Student: How does a binder hold on to a surface that mixes charged side chains, greasy and aromatic patches, and exposed backbone? That is the problem posed by this site on an acetyltransferase (GNAT) domain-containing protein from Fictibacillus.

The target sequence is: MRKCSVNEMTIRRPAKTDQEELNELFIAVIKHTFKKEGLSHMTEEMEEEIEQKKQFLETDLVSNGIAHYFLIAVDADKNKIIGTIACGPANELILSGTNGVLKDCLEIGTVFVHPAYQKQGVGSALLSHLIRDMREKGIIRYCLDSGYKQAQNVWRNKLGEPSYFMEDYWGEGNHHMIWTKTI

The starting minibinder, 93 residues long, is: NDEDAEEFHERGKEFMKYYNPLLKVIGENGYDNISDEVLDLLYKLAKIALGEDEAKKLVGELKKSKSAKFLKEILKKMRQAMAVRRGGSKPKK

Predicted starting complex, target first:
């Protein structure tokens, strides 16, 4: 896919009219990630990831952002959705790996940037906007996790060292990392 | 407590030791080719994830049926039991 430049980006809440385009974005990003990580043979896991993100979005739309909360980035010139970020209840791996310490902590996830729009600050803008929204709601901390090396490098650069480190969890040399941050 | 989280960590490492090879074999041969190697790896995994009694039941039933659909159901049950999800957030620059 050709790399595209964004001149003007807006960040907003999704509406029901965005749902089809967002579902297509989830499919594109997840398939791209699995291919890049050499995991294309894990077809059932890929389909489960896609369906989960579709369900998170549906939960946001049905609850008006209460049960799950999305923000989307739009290339204003092309009227194209180019990124997402969300927060919601912490996932089961986080809860089990921290013995429930984070059960009341919101997880930031679904941090997706369209493959053609990467390395233009989209992810950072989404994160900054989400943190502002969370702070305005009185939320004082969040968590997130990753088992992918490239994502771990990005989060380490943005947030520092992980709060929890699960050495070799995915096999030798493949760790799982969990961050917690105060807003 | 820290002991419970460490036990979860160690159990997950042991599970992945057999899960990664199983998925590679399935990727090479498809879900319809239920070999003795697949059954052997699946038994070890199901024992870790679901316990010995459930593992004997499910693997024994799969050995008889050779059903690709049933294999997928067992794999899903184990993933849920072990909270197998590698990716949470996948940030891009």
């Amino acid at each position: 896919m050709r790399k595209c430049s964004v001149n003007e980006m807006t960040i907003r809440r999704p509406a029901k009219t965005d749902q089809e385009e967002l579902n297509e974005l989830f499919i594109a990003v997840i398939k791209h990630t699995f291919k890049k990580e050499g995991l294309s043979h894990m077809t059932e896991e890929m389909e489960e990831e896609i369906e989960q993100k579709k369900q998170f979005l549906e939960t946001d739309l049905v609850s008006n952002g209460i049960a799950h909360y999305f923000l989307i980035a739009v290339d204003a010139d092309k009227n194209k959705i180019i990124g997402t970020i969300a927060c919601g209840p912490a996932n089961e791996l986080i809860l089990s790996g921290t013995n429930g310490v984070l059960k009341d902590c919101l997880e930031i996830g679904t941090v997706f940037v369209h493959p053609a729009y990467q390395k233009q600050g989209v992810g950072s803008a989404l994160l900054s906007h989400l943190i502002r929204d969370m702070r305005e709601k009185g939320i004082i901390r969040y968590c997130l996790d990753s088992g992918y090396k490239q994502a771990q490098n990005v989060w380490r650069n943005k947030l520092g060292e992980p709060s929890y480190f699960m050495e070799d969890y995915w096999g030798e040399g493949n760790h799982h990392m969990i961050w917690t941050k105060t807003i | 407590n820290d002991e419970d989280a460490e036990e979860f960590h160690e159990r997950g490492k042991e599970f992945m030791k057999y899960y990664n090879p199983l998925l590679k074999v399935i990727g090479e041969n498809g879900y319809d080719n239920i070999s003795d190697e697949v059954l052997d790896l699946l038994y070890k995994l199901a024992k870790i994830a679901l316990g010995e009694d459930e593992a004997k039941k499910l693997v024994g039933e799969l050995k008889k049926s050779k059903s690709a659909k049933f294999l997928k159901e067992i794999l899903k049950k184990m993933r849920q039991a072990m909270a197998v999800r590698r990716g949470g957030s996948k940030p891009k620059k």

Tutor: Polar groups that lose their water need new partners, while nonpolar surfaces need a close fit. Every structure and change in binding here is a computed prediction, with none measured. We compare each mutant with the template, the best design so far.

Student: What does K72->N, in the binder's fourth helix, do?

Tutor: Predicted affinity decreases sharply. K72 lies against the target's E44 and forms a salt bridge with it, whereas asparagine is shorter and neutral. Losing that pairing is a plausible cause, but the mutant has no reliable placement on the target, so its contacts are unknown.

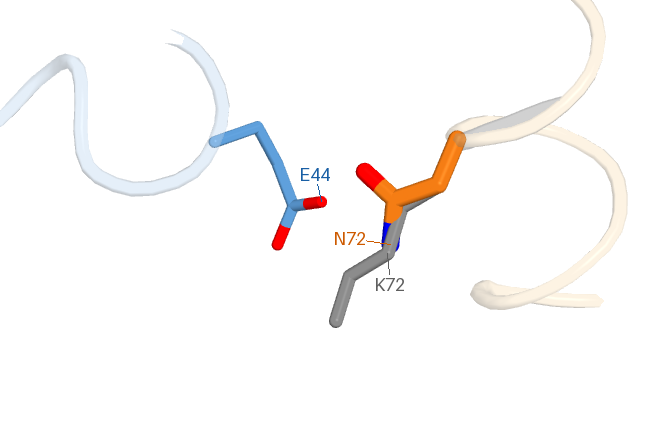
K72->N near target E44, overlaid on the template's pose, with the old side chain gray, the new one orange and the target residue blue. The close-ups each come from a single predicted structure, whose polar contacts are dashed; the discussion ignores those that don't recur across predictions.

Student: And R79->K, in the same helix?

Tutor: It ranks lower. Lysine keeps arginine's salt bridges to target E45 and E48, but the bridge from binder K72 to E44 disappears. New hydrogen bonds from binder R86 and S89 apparently fail to compensate. Arginine's reach and broad charged end may suit this acidic cluster better.

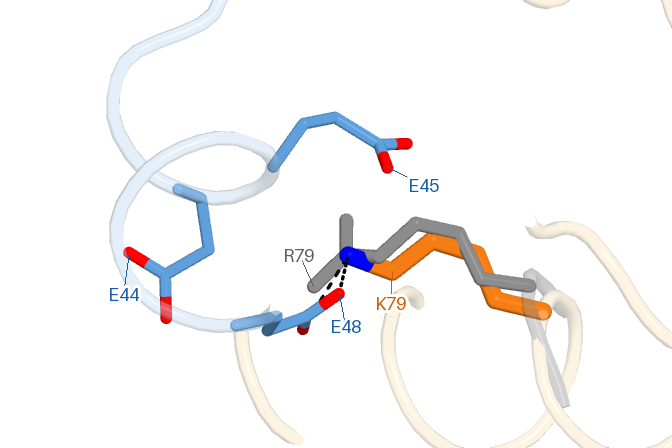
R79->K with target E44, E45 and E48.

Student: What about G27->E, in the first helix, together with K72->N?

Tutor: That mutant is a far poorer predicted binder, with no dependable bound arrangement. In the template, G27 only grazes target H41. Since K72->N does similar damage alone, we cannot tell what the glutamate contributes.

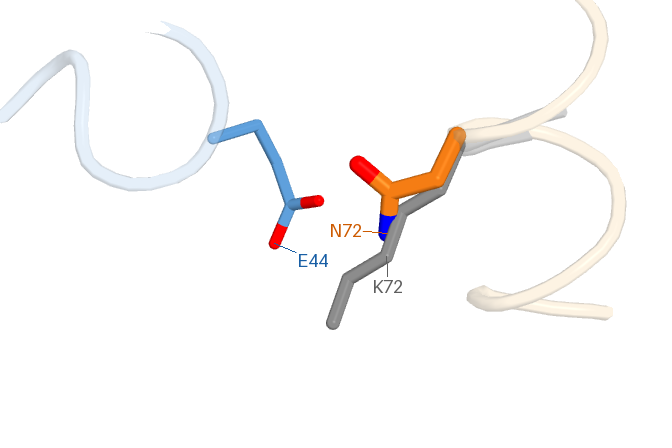
K72->N from the double mutant, overlaid on the template's pose beside target E44.

Student: How does R85->S, in the binder's tail loop, fare?

Tutor: It ranks higher and becomes the template. R85 sits near target K53, positive beside positive, and a small neutral serine probably relieves that repulsion. S85 itself only brushes target L93, W170 and H176. Elsewhere, binder A5 settles against target G97 and N99, while binder N1 loses its backbone hydrogen bond to N99.

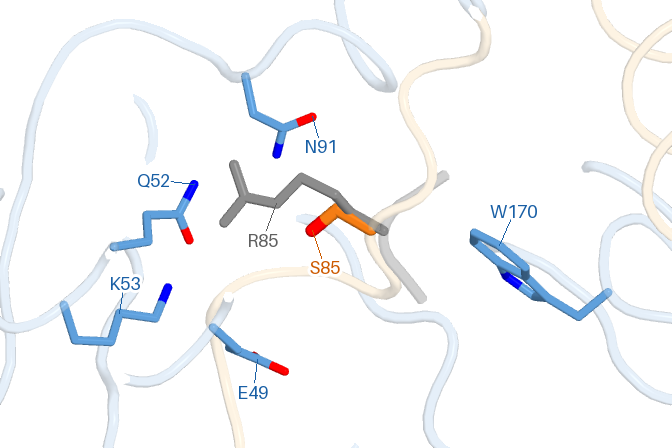
R85->S with target E49, Q52, K53, N91 and W170.

Student: With S85 in place, what happens with R86->I and K90->R?

Tutor: The pair is predicted to bind much worse, and the binder shifts. R86 rests against target L39, G147, Y148 and W170, its backbone hydrogen-bonded to that of G147; isoleucine merely skims E49. K90 fits among target V29, I30, T33, F112 and Y148, with a salt bridge to E49 and a backbone bond to V111. Arginine trades all that for a hydrogen bond to N174. The tail seems to lose its seating, though neither mutation can be blamed alone.

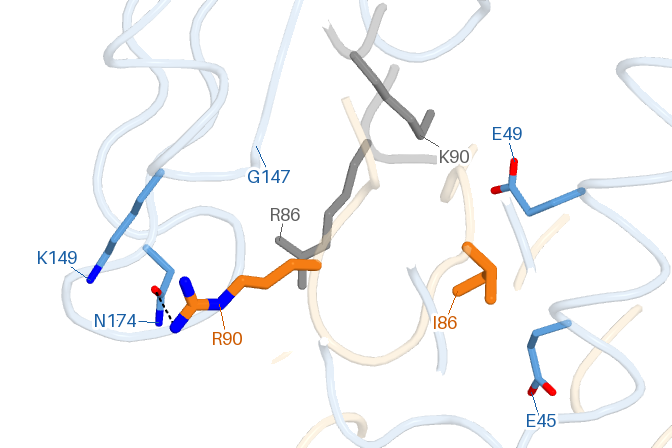
R86->I and K90->R with target E45, E49, G147, K149 and N174, the old binder overlaid on the new pose.

Student: What of Y19->N in the first helix, with P91->M in the tail?

Tutor: This ranks far worse, and its position on the target is uncertain. Y19 hydrogen-bonds to target E45, and P91 nestles against target A151, V154 and W155. Asparagine may fall short of E45, and flexible methionine may fit less neatly than proline's ring, but their effects cannot be separated.

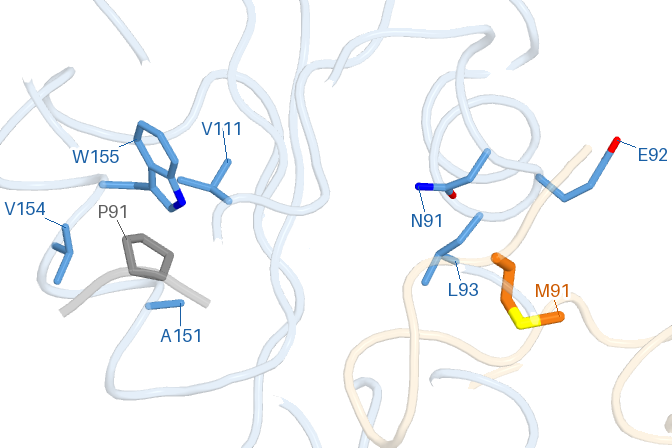
P91->M overlaid on the template's pose, with target residues including A151, V154 and W155.

Student: Does E3->H, near the binder's amino terminus, change anything?

Tutor: Predicted affinity is about the same, so the template stays. E3 has only a glancing contact with target N99, and histidine finds no lasting partner, as one might expect at the edge of an interface.

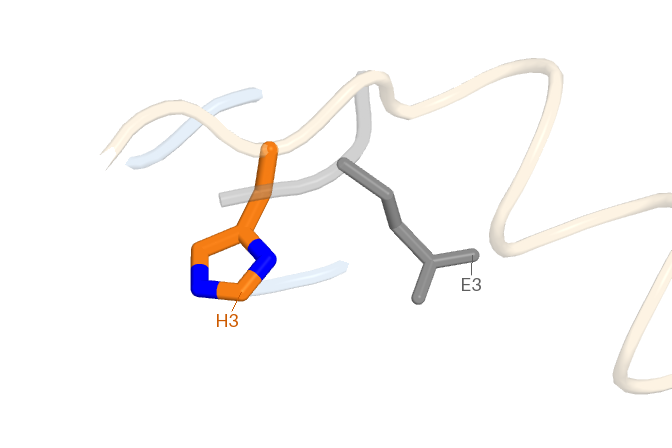
E3->H, with no target residue near enough to draw.

Student: And Y19->F by itself?

Tutor: It is a much poorer predicted binder, with no trustworthy pose. Phenylalanine keeps the ring but lacks the hydroxyl that bonds to target E45. That suggests the hydrogen bond matters, and it fits the asparagine mutant too: tyrosine offers both a polar tip and the length to deliver it.

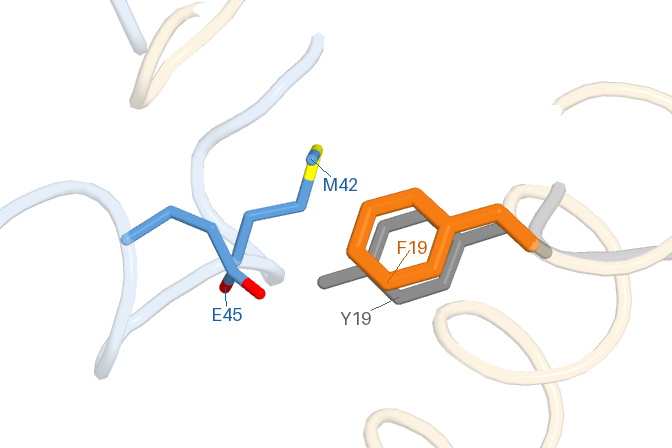
Y19->F with target M42 and E45.

Student: What about K93->Q, at the tip of the tail?

Tutor: It ranks about level and is not carried forward. Lysine lightly touches target K119 and V154, and glutamine is just as loosely placed beside Q118 and K119. This charge appears dispensable.

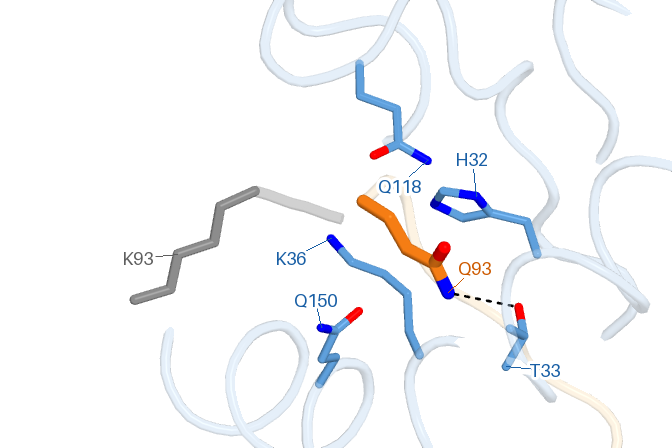
K93->Q with target H32, T33, K36, Q118 and Q150, the old binder overlaid on the new pose.

Student: Suppose H9->I in the first helix comes with L45->A in the second.

Tutor: Predicted affinity increases, and both mutations join the template. H9 contacts target M166 and E167, hydrogen-bonding to the E167 backbone. Isoleucine instead lies against M166 and Y169, suitable neighbours for a nonpolar side chain. Binder K13 takes over the bond to E167 and meets Y169, and binder A5 gains a backbone bond to N99, although binder F8 and A83 give up some packing. Position 45 has no persistent target contact either way. I9 is therefore the easier explanation, but no mutant isolates it.

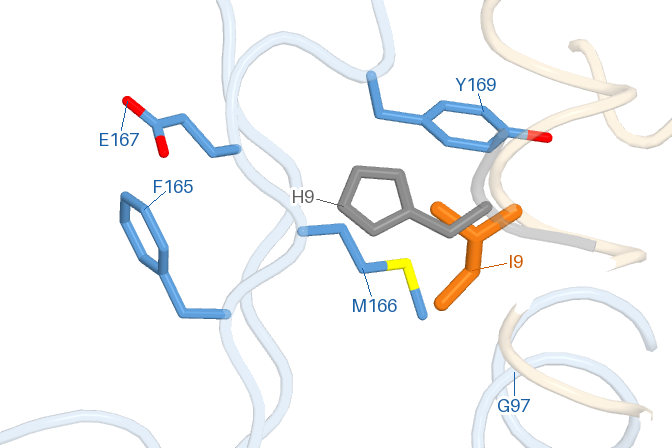
H9->I with target G97, F165, M166, E167 and Y169.

Student: How about Y31->N, in the loop after the first helix, plus R79->K?

Tutor: That ranks far lower, and the binder moves. Y31's faint contacts with target T43 and E44 vanish. R79 bridges target E44 and E48 in this template, whereas lysine bridges E45 and E48. Binder K90 gains contacts with target E49, F112 and Y148 without rescuing the design. R79->K is unfavourable alone in the starting design, so it may contribute, but the share due to Y31->N is unclear.

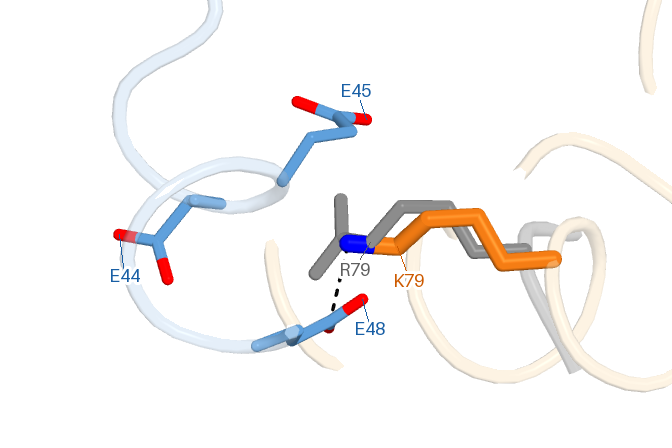
R79->K from the double mutant, with target E44, E45 and E48.

Student: What do I9->Q and the tail mutation S89->R do together?

Tutor: Predicted affinity decreases greatly. Glutamine keeps I9's contact with target M166 but loses Y169. S89 sits loosely near target Q52, N91 and E92, while R89 bonds to Q52 through its backbone. Binder A5 also loses its hold on target G97, T98 and N99, despite gains at binder F8 and Y31. Polarity at 9, bulk and charge at 89, or both could be responsible.

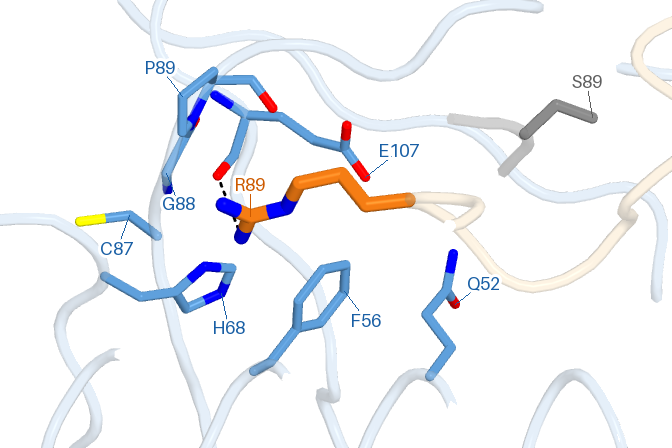
S89->R with target residues including Q52, F56 and E107, the old binder overlaid on the new pose.

Student: And K24->L, in the first helix?

Tutor: The ranking hardly moves, so K24 stays. Leucine sits more closely against target H41 than lysine does, while binder R79 loses its bridge to target E44. These changes may cancel, or both may be minor.

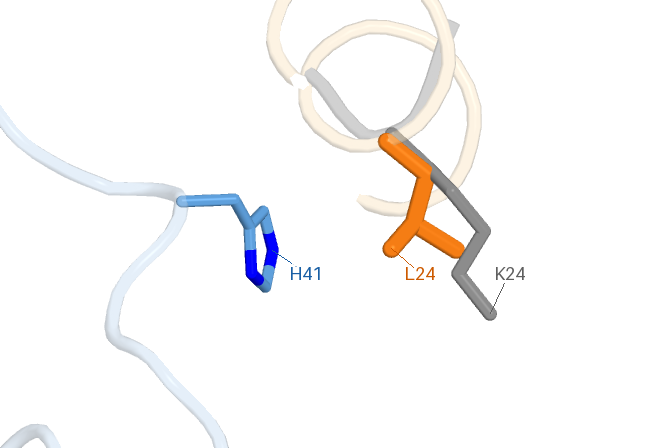
K24->L beside target H41.

Student: What happens with D4->T, just before that helix?

Tutor: It is a better predicted binder and becomes the template. Both side chains only graze target N99, so the local contacts don't explain the gain. Farther away, binder A83 meets target E92 and binder V84 meets target W170, while binder Y19 and R79 lose some packing and R79 loses its E44 bridge. Shedding a negative charge might help against an acidic site, but that is conjecture.

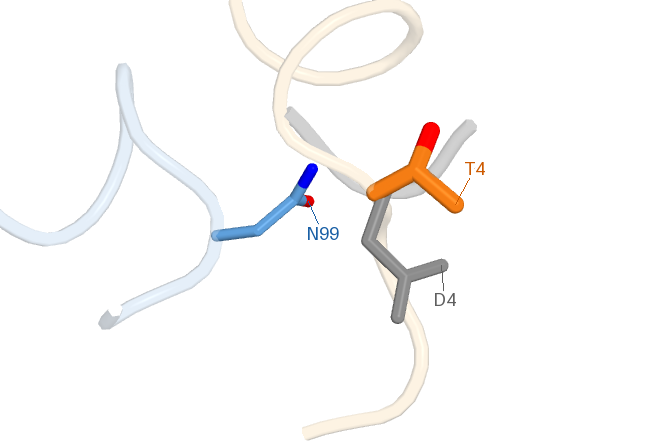
D4->T beside target N99.

Student: What about K76->E, in the fourth helix?

Tutor: It is predicted to bind far worse. K76 scarcely contacts target E48, but glutamate there puts two negative charges close together. The binder shifts, with its Y31 and K72 no longer resting on target E44 and its I9 leaving target Y169. Repulsion is the likely cause, so even a lightly engaged position can be sensitive to charge.

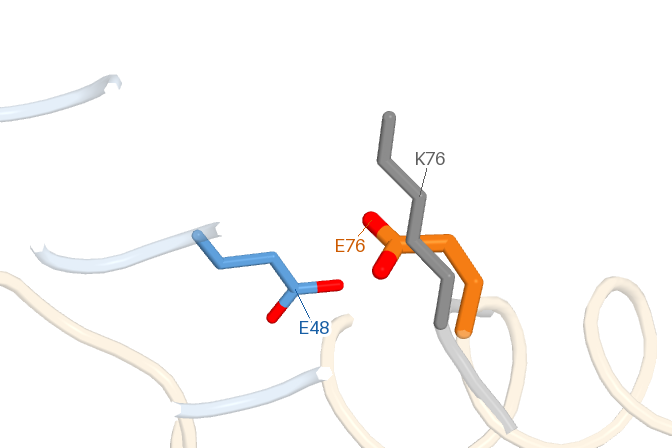
K76->E beside target E48.

Student: Which design ranks highest overall?

Tutor: The template carrying D4->T, H9->I, L45->A and R85->S. It ranks far better than the start, and its interface is predicted with confidence.

Its sequence is: NDETAEEFIERGKEFMKYYNPLLKVIGENGYDNISDEVLDLLYKAAKIALGEDEAKKLVGELKKSKSAKFLKEILKKMRQAMAVSRGGSKPKK

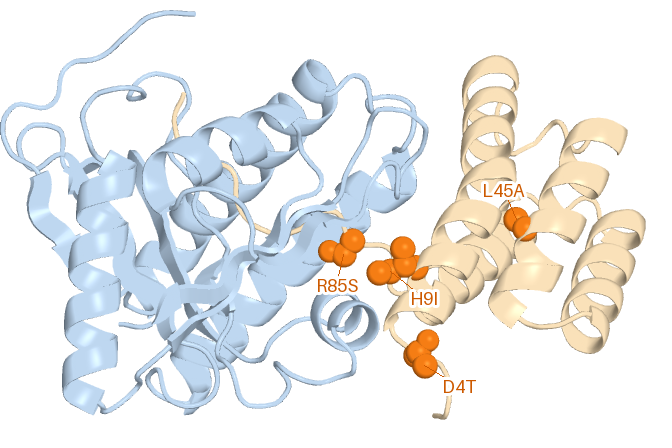
The final complex, with the target pale blue, the binder pale orange and side chains that differ from the start as orange spheres.

Student: So what does this target want from a binder?

Tutor: The predictions favor positive charges and hydrogen-bond donors facing target E44, E45 and E48: lysine at binder position 72, arginine at 79 and tyrosine at 19. Along the first helix they favor nonpolar packing, with binder F8 on target L93, I9 on M166 and Y169, M16 on W170 and L23 on M42, though that rests mainly on modelled contacts.

In the tail, they favor long side chains at R86 and K90 against target Y148, backbone bonds to target G147 and V111, and compact P91 beside target W155. Small, neutral serine suits position 85, and threonine is preferred to aspartate at 4. Binder positions 3, 24 and 93 tolerate the substitutions tried.

They disfavor like charges opposite target K53 or E48, and they caution against swaps that only look conservative, such as lysine for arginine at 79 or losing the hydroxyl at 19.